Q: What is the target, and where does the binder sit?

A: The target is nicotinamide-nucleotide adenylyltransferase, an enzyme of NAD biosynthesis. An antibody Fv is modelled against a mostly helical site that includes a short loop. All structures and binding effects here are model predictions, so experiments might show something different.

Q: Here are the sequences, numbered sequentially along each chain rather than by an antibody scheme.

Target: MRIGILIGRFQPLHKGHVEAIAFSLQYSDKLFIVIGSSEKNNQKRNPFTFEERKNMFKLAINFRSMNDKAIKIVPITDAKDHLEWVKSINNTIGDYNVIFTNDELTEKLFKKQNVEVINVPLLDREELSGTEVRKRLELDKDWQDLVMPIVAEYLVKINASDRIKSII

Starting binder: VH: QVQLQQSGSEMARPGASVKLPCKASGDDFTTGFYHWVKQRHGHGPEWIGNIYIDLDLINYAEKFKNKVTLTVDRSSRTVYMHLSRLTSEDSAVYYCTRWSSEYRGFYWGQGTSLTVSS VL: DILMTQTPLSLPVSLGDQASISCRSSQNLRDAFGVYSLEWYLQRPGQSPKLLIYKGSNRFSGVPDRFSGSGSGTDFTLKISRVEAEDLGIYYCFQYYYLPLTFGGGTKLEIK

Backbone model:
Amino acid sequence: MRIGILIGRFQPLHKGHVEAIAFSLQYSDKLFIVIGSSEKNNQKRNPFTFEERKNMFKLAINFRSMNDKAIKIVPITDAKDHLEWVKSINNTIGDYNVIFTNDELTEKLFKKQNVEVINVPLLDREELSGTEVRKRLELDKDWQDLVMPIVAEYLVKINASDRIKSII
Amino acid sequence: QVQLQQSGSEMARPGASVKLPCKASGDDFTTGFYHWVKQRHGHGPEWIGNIYIDLDLINYAEKFKNKVTLTVDRSSRTVYMHLSRLTSEDSAVYYCTRWSSEYRGFYWGQGTSLTVSS
Amino acid sequence: DILMTQTPLSLPVSLGDQASISCRSSQNLRDAFGVYSLEWYLQRPGQSPKLLIYKGSNRFSGVPDRFSGSGSGTDFTLKISRVEAEDLGIYYCFQYYYLPLTFGGGTKLEIK
Repeated sequence: MRIGILIGRFQPLHKGHVEAIAFSLQYSDKLFIVIGSSEKNNQKRNPFTFEERKNMFKLAINFRSMNDKAIKIVPITDAKDHLEWVKSINNTIGDYNVIFTNDELTEKLFKKQNVEVINVPLLDREELSGTEVRKRLELDKDWQDLVMPIVAEYLVKINASDRIKSII
Repeated sequence: QVQLQQSGSEMARPGASVKLPCKASGDDFTTGFYHWVKQRHGHGPEWIGNIYIDLDLINYAEKFKNKVTLTVDRSSRTVYMHLSRLTSEDSAVYYCTRWSSEYRGFYWGQGTSLTVSS
Repeated sequence: DILMTQTPLSLPVSLGDQASISCRSSQNLRDAFGVYSLEWYLQRPGQSPKLLIYKGSNRFSGVPDRFSGSGSGTDFTLKISRVEAEDLGIYYCFQYYYLPLTFGGGTKLEIK
């Protein structure tokens, strides 16, 4: 059984992340989606709560008719250093075989843990980033194109644009 | 086993309103999309809208948004489709359907046949 | 709105014939990994639609292997390698990625 993990902040979930899930499920039997900085919200770089980010995943997974029984969404808080962070992930998830990431620091940390690292061959477009989505949400302009349609409806429902505008 | 129970037949007069039930059993009630589909006799199906109960997220097709309201009764595990200001054009079979990971497909109710006549 | 155009509208066949039904979408339904939010349904008279093919090419559980789905971009095909009497009815393609969700106009499979 191949147990994979996909780690990120997902602030918010965008189309590149959805494609990462689809890719990861082709190469794993079970997938943990690890939402980092899970304790943070209402900040310019972390506007959405863990629950709101989890909800975006639930909507995307269901709307794409993905095997939701193979997916588990877990929170991970920030840690004082990288060792404690990896330890926290290991304690939360237990055994896993592979991590799907394009983040160089994450790759290095998990290679030291004797875990297979697979880069996600995804949409390598500058506009598909959390930073760009948040920037466009603040302007309330052209952000819908970067997320799934159903996630966009949710972001409107929770007043995402106004929230980000109001954060100092 | 996911099941969607609908009423078999409903009758109404023009100008009235009707409330069509879709009762779910055997699955997580609140964590999926419930879709409604209209099919007039001799025509193909038309998507009306959906609801994701846990998040109170509701979407309508444009042509139905002034005709249809989706609501839910959590205690009876029932999604309702309200149709207002009925005309003969509203006479159709109305299906509710839901994706189920266990079933690995959309599970369809048997449909409600609505007849609108004077 | 995404328009789903099916051809032919009616397809008369003899038992054992191969049948082919086409569906064209007005927008590309392919994601970066070739996954399609496209399904094929069979509706027999007096019944609810039954799922045959999901994600463009995957047979639903219990569907005979004589059914196959294929396609890319905007063009999708459902094939039946050997038509049986139980295959009669109206076939619909259906997209569920873009809001509103949309069906094709249908193809009636008839035995001569």

Binder residues are marked heavy or light, and each design is compared with the best so far, the reference. What is the expected binding outcome of heavy F33L with light Y96S and L99A?

A: Probably greatly diminished binding. In the reference, heavy F33 nestles among target L59, N62, F63 and I150. Light L99 also rests against target F63, while light Y96 grazes it and S65. All three swaps shrink side chains around one hydrophobic patch, plausibly leaving it underfilled. This design has no reliable modelled pose, and the blame cannot be divided.

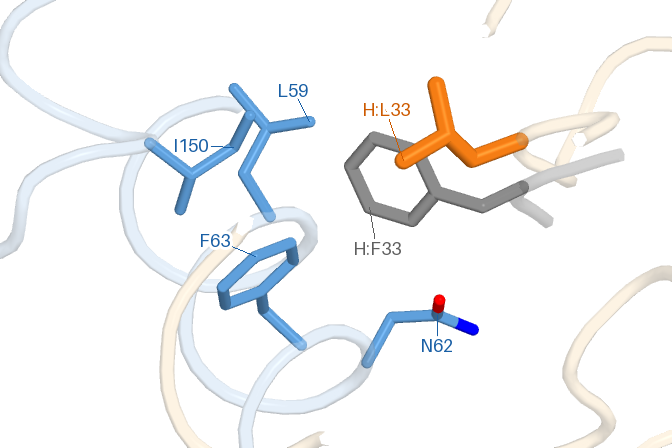
Heavy F33L is overlaid on the reference pose, with the old side chain gray, the new one orange, and target L59, N62, F63 and I150 blue. Only one of the repeated predictions is pictured each time, with dashes for its possible hydrogen bonds; only those that persist from model to model count as bonds in the text.

Q: Is light S37Y worth pursuing for binding?

A: No, it is predicted to bind far worse. Light S37 just reaches target R64, and with tyrosine the binder cannot be placed with confidence. A large ring may not fit where the small serine does.

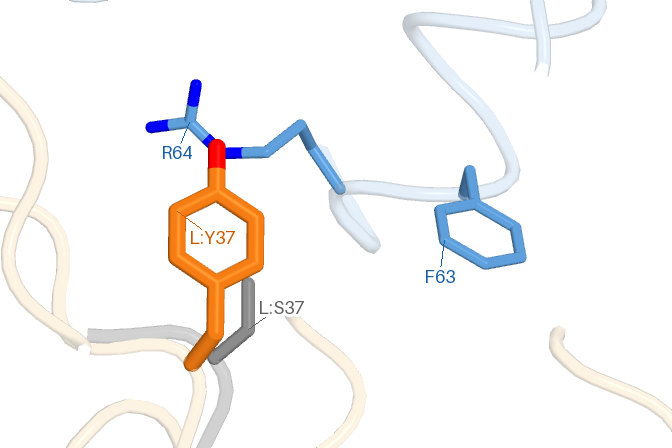
Light S37Y is overlaid on the reference pose near target F63 and R64.

Q: With light F33A, would you call the result a stronger or weaker binder?

A: Much weaker, by prediction. Light F33 lies against target E19, F23 and P121. Alanine gives no dependable pose, but its methyl group probably cannot cover the surface that the ring does. The starting binder remains the reference.

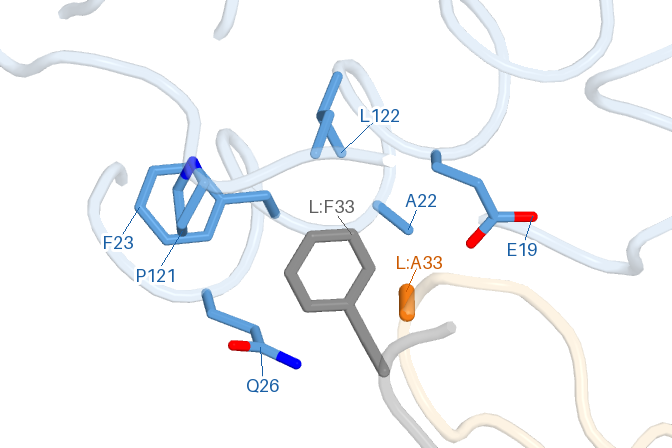
Light F33A is overlaid on the reference pose beside target E19, A22, F23 and P121.

Q: Would you label heavy Y52F and D54E with light L99I a gain, a loss or neutral?

A: A predicted gain. Heavy F52 keeps the tyrosine's contact with target L59 and adds N62. Heavy D54 hardly reaches target K58, whereas the longer glutamate forms a salt bridge with it. Light I99 stays against target F63. Elsewhere, light Y98 picks up target P149, and light D31 loses both a salt bridge to target R64 and an unfavorable approach to E19. Better packing and charge pairing may both contribute. All three swaps enter the reference.

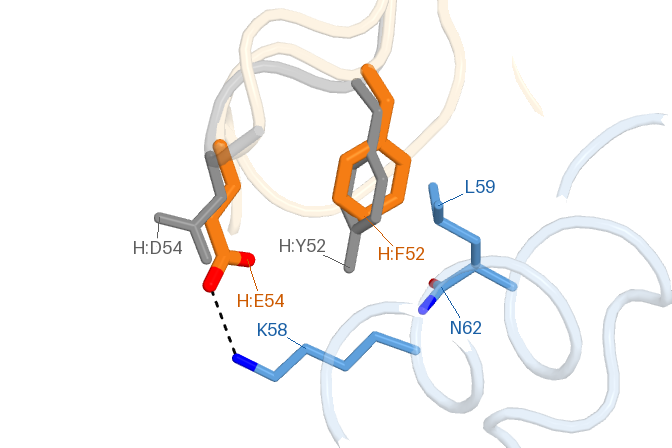
Heavy Y52F and D54E are shown with target K58, L59 and N62.

Q: Does light Y98T hurt binding?

A: No, predicted binding is essentially unchanged. Threonine gives up the tyrosine's hydrogen bond to target K15 but still meets P149, while heavy W99 gains a hydrogen bond to target S65. The ring appears dispensable, though the swap is not kept.

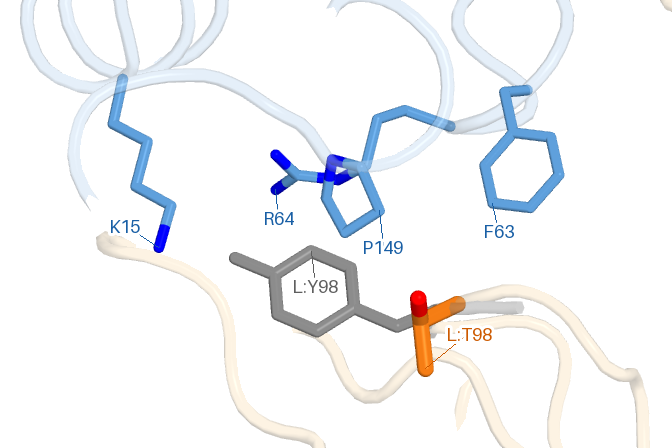
Light Y98T is shown with target K15, F63, R64 and P149.

Q: What binding outcome is expected from heavy T31D with heavy F52Y?

A: Probably diminished binding. Heavy T31 brushes target N62, and aspartate makes only glancing contact with K58 and N62. Heavy Y52 retains the packing against target L59 and N62 and adds a hydrogen bond to N62, while light A32 loses contact with target E19. The new bond may not repay the cost of stripping water from a hydroxyl, but either swap could be responsible. Neither is kept.

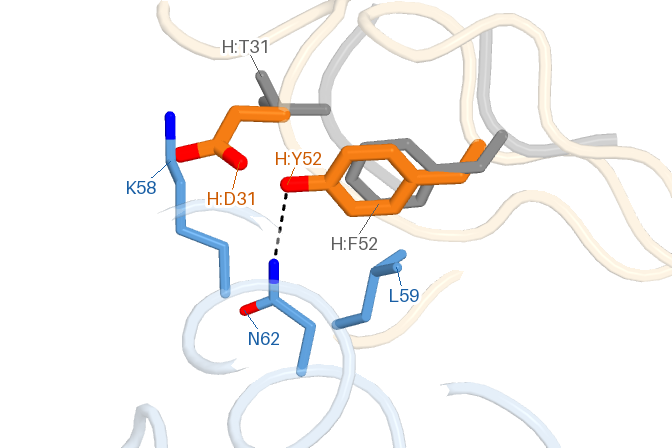
Heavy F52Y and T31D are shown with target K58, L59 and N62.

Q: Is heavy N59H with light Y97W worth pursuing?

A: Yes, it is predicted to bind better. Heavy N59 only skims target I150 and E153, whereas histidine lies against E153 and hydrogen bonds to it. Light W97 meets target R64 as tyrosine does, offering a broader ring of the kind that often suits arginine. Other contacts shift too: heavy S101 gains target N67, while light F33 loses target A22 and M66. Neither swap can take sole credit, and both join the reference.

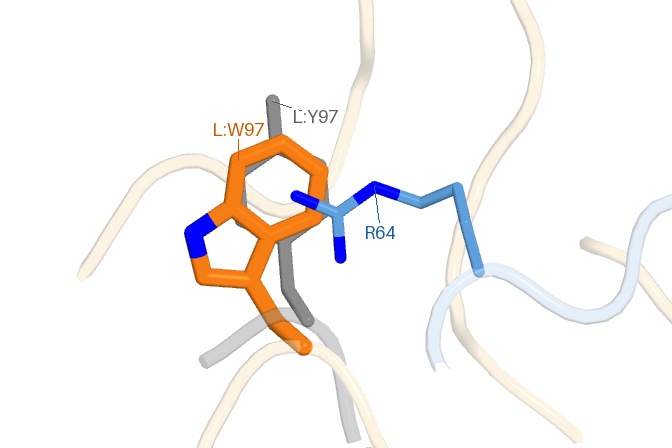
Light Y97W is shown beside target R64.

Q: Would heavy D56E with heavy L57V make a stronger or weaker binder?

A: Weaker, in the model. Heavy position 56 goes from a faint touch on target K157 to a backbone hydrogen bond, and heavy V57 still meets target L59. However, heavy L55 loses target Y154, heavy S101 loses target N67, and light K55 loses its hydrogen bond to the backbone of target S65. The shorter, branched valine may alter how the loop sits, though its effect is not isolated. The reference stands.

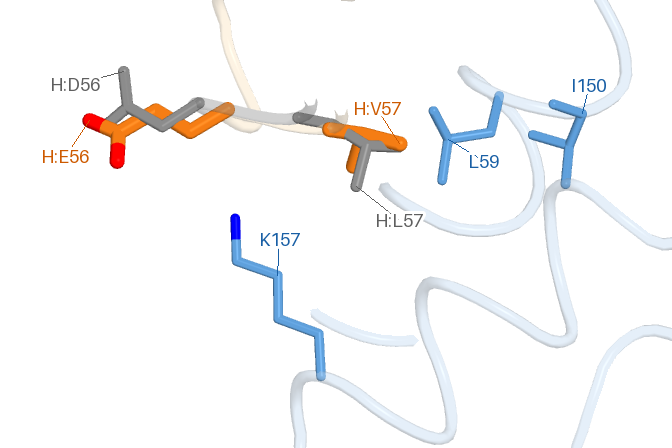
Heavy L57V and D56E are shown with target L59, I150 and K157.

Q: Is heavy E54D a gain, a loss or neutral for binding?

A: A computed loss. Both acids form a salt bridge with target K58, but with aspartate, light K55 loses its hydrogen bond to the backbone of target S65. Glutamate's extra methylene may let it reach the lysine without disturbing other contacts. This lone reversal supports keeping heavy E54.

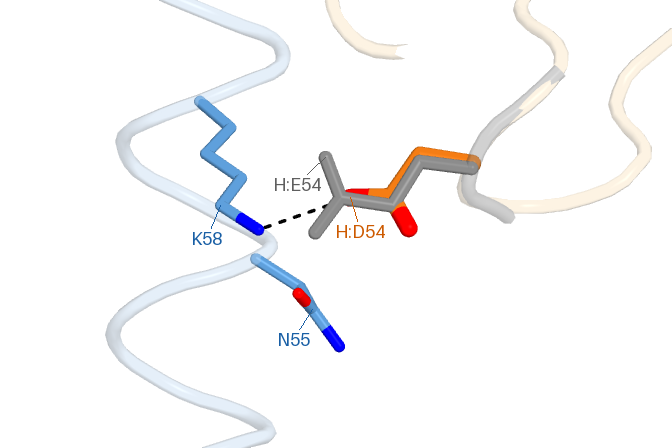
Heavy E54D is shown with target N55 and K58.

Q: Does heavy L55F hurt binding?

A: Yes, it is predicted to hurt badly. Leucine fits against target N55, L59 and Y154. Phenylalanine keeps the first two, trades Y154 for K58, and adds a backbone hydrogen bond to target K157. Those contacts alone do not explain so large a drop, though the flat, bulkier ring may fit this space poorly. Leucine stays.

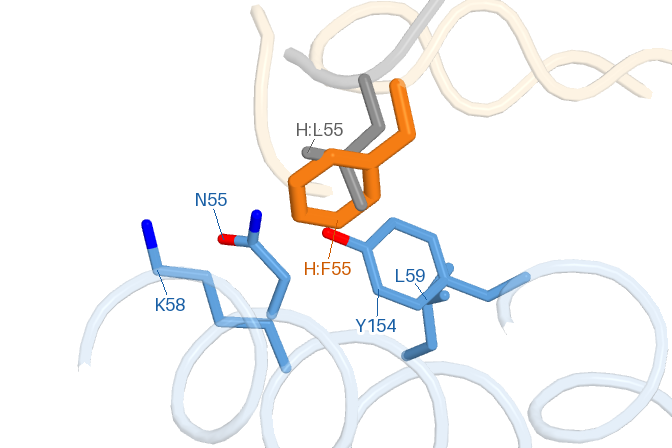
Heavy L55F is shown with target N55, K58, L59 and Y154.

Q: What is the expected binding outcome of light Y98L?

A: Probably improved binding. Both side chains rest on target P149. Elsewhere, heavy T31 gains contact with target K58 and light Y96 loses target S65. The contacts offer little explanation, but a compact hydrocarbon may suit proline's nonpolar ring better than tyrosine or threonine does. Light L98 enters the reference.

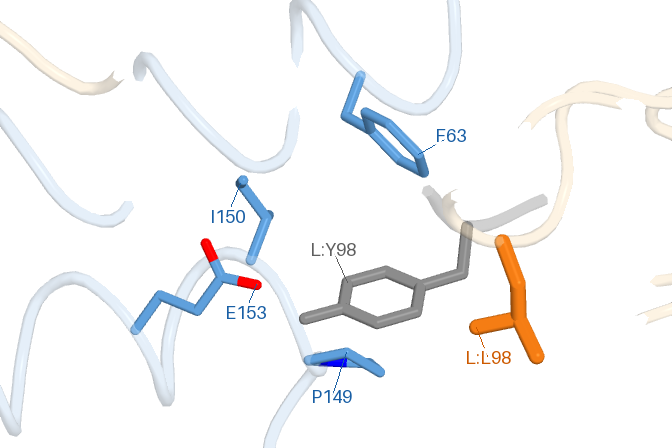
Light Y98L is shown with target F63, P149, I150 and E153.

Q: Is light L98H worth pursuing for binding?

A: No, it is expected to bind worse. Histidine still touches target P149, but the contact between heavy T31 and target K58 disappears. Like tyrosine and threonine, histidine carries a polar group and trails leucine, which suggests a preference for a nonpolar side chain. The swap is dropped.

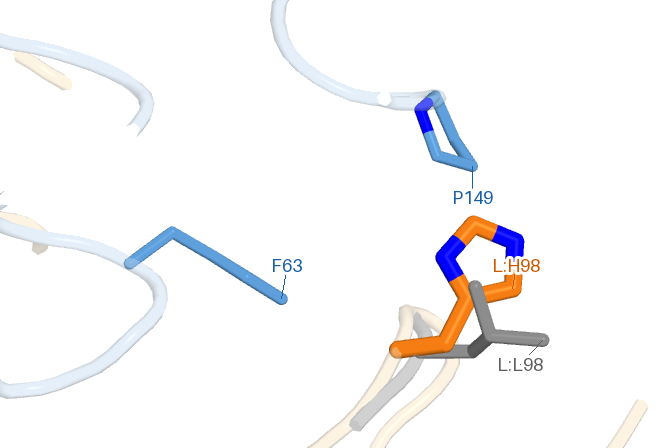
Light L98H is shown with target F63 and P149.

Q: If heavy F33L is made alone, is the binder stronger or weaker?

A: Far weaker, by prediction. Leucine holds on to target N62 and F63 but loses L59 and I150, and nearby heavy T31 and F52 both lose target K58. The phenyl ring seems necessary to span this patch, and it stays. This swap may also account for much of the earlier loss alongside light Y96S and L99A, although the reference differs.

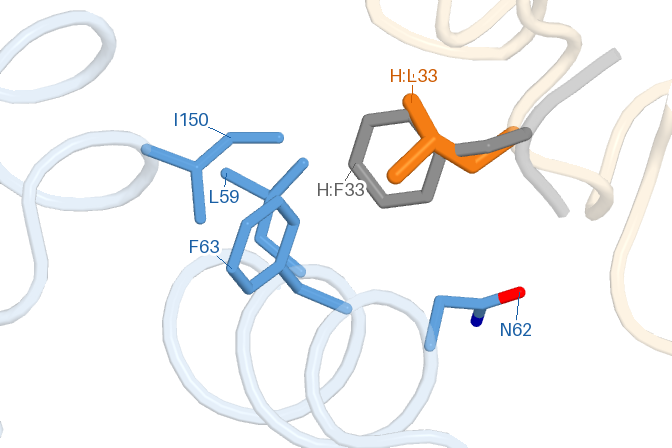
Heavy F33L is shown among target L59, N62, F63 and I150.

Q: How would you label heavy D56G with light V35L: gain, loss or neutral?

A: Neutral, as modelled. Heavy position 56 only grazes target K157 with either residue, and light position 35 makes no lasting target contact before or after. Elsewhere, light A32 loses a backbone hydrogen bond to target E19, but light D31 also escapes that residue's like charge. Both swapped positions look peripheral, and the reference is unchanged.

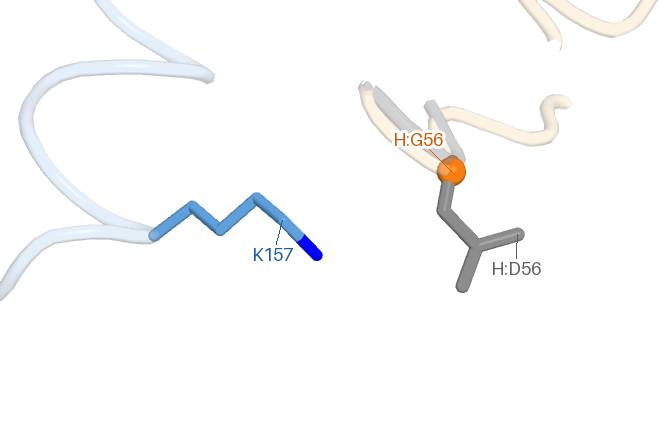
Heavy D56G is shown beside target K157.

Q: Does heavy F33Y hurt binding?

A: Yes, predicted binding falls. Tyrosine keeps target N62 and F63 and hydrogen bonds to the backbone of L59, but loses phenylalanine's packing against L59 and I150. The penalty is smaller than with leucine, suggesting that a ring helps here while a hydroxyl disturbs its seating. The swap is not kept.

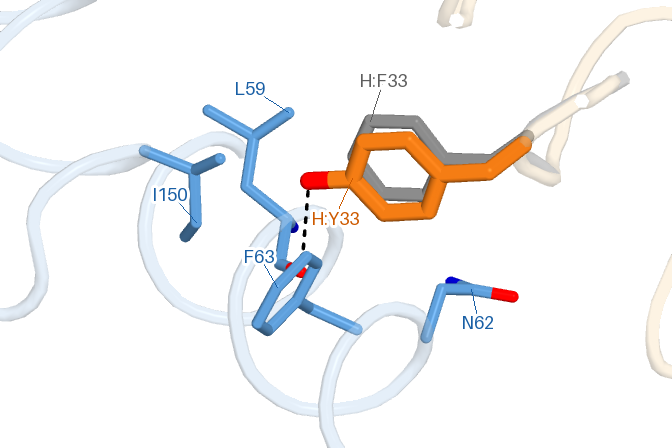
Heavy F33Y is shown among target L59, N62, F63 and I150.

Q: Which design is best overall?

A: The one carrying heavy Y52F, D54E and N59H with light Y97W, Y98L and L99I. It is predicted to bind far better than the start, with a confidently modelled interface.

Its sequence is: VH: QVQLQQSGSEMARPGASVKLPCKASGDDFTTGFYHWVKQRHGHGPEWIGNIFIELDLIHYAEKFKNKVTLTVDRSSRTVYMHLSRLTSEDSAVYYCTRWSSEYRGFYWGQGTSLTVSS VL: DILMTQTPLSLPVSLGDQASISCRSSQNLRDAFGVYSLEWYLQRPGQSPKLLIYKGSNRFSGVPDRFSGSGSGTDFTLKISRVEAEDLGIYYCFQYWLIPLTFGGGTKLEIK

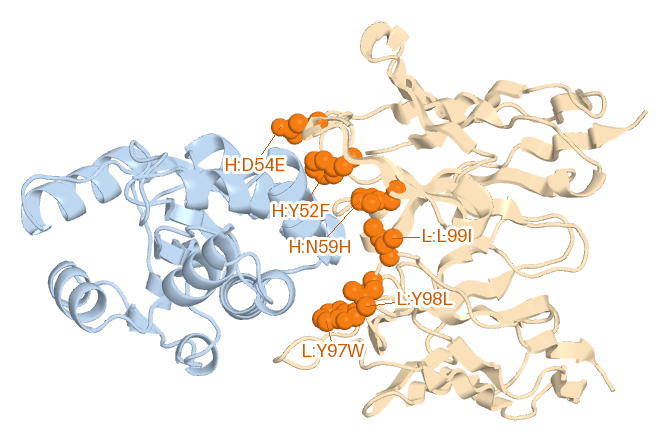
The whole final complex shows the target in pale blue, the binder in pale orange, and side chains that differ from the start as orange spheres.

Q: What does this target want from a binder?

A: The predictions favor closely fitted nonpolar side chains around target L59, F63, P149 and I150. Single swaps support phenylalanine at heavy 33 and leucine at heavy 55 and light 98, plus phenylalanine at light 33 against target F23. For charge pairing, they favor the reach of glutamate at heavy 54 toward target K58.

Heavy F52 on target L59, heavy H59 bonding to target E153, light W97 on target R64 and light I99 on target F63 also belong to improved designs, though their support comes only from combined swaps.

The predictions argue against shrinking either chain's F33, putting rings at light 37 or heavy 55, and adding polar groups at heavy 33 or light 98. A new hydrogen bond does not appear to make up for a poorer fit on this surface.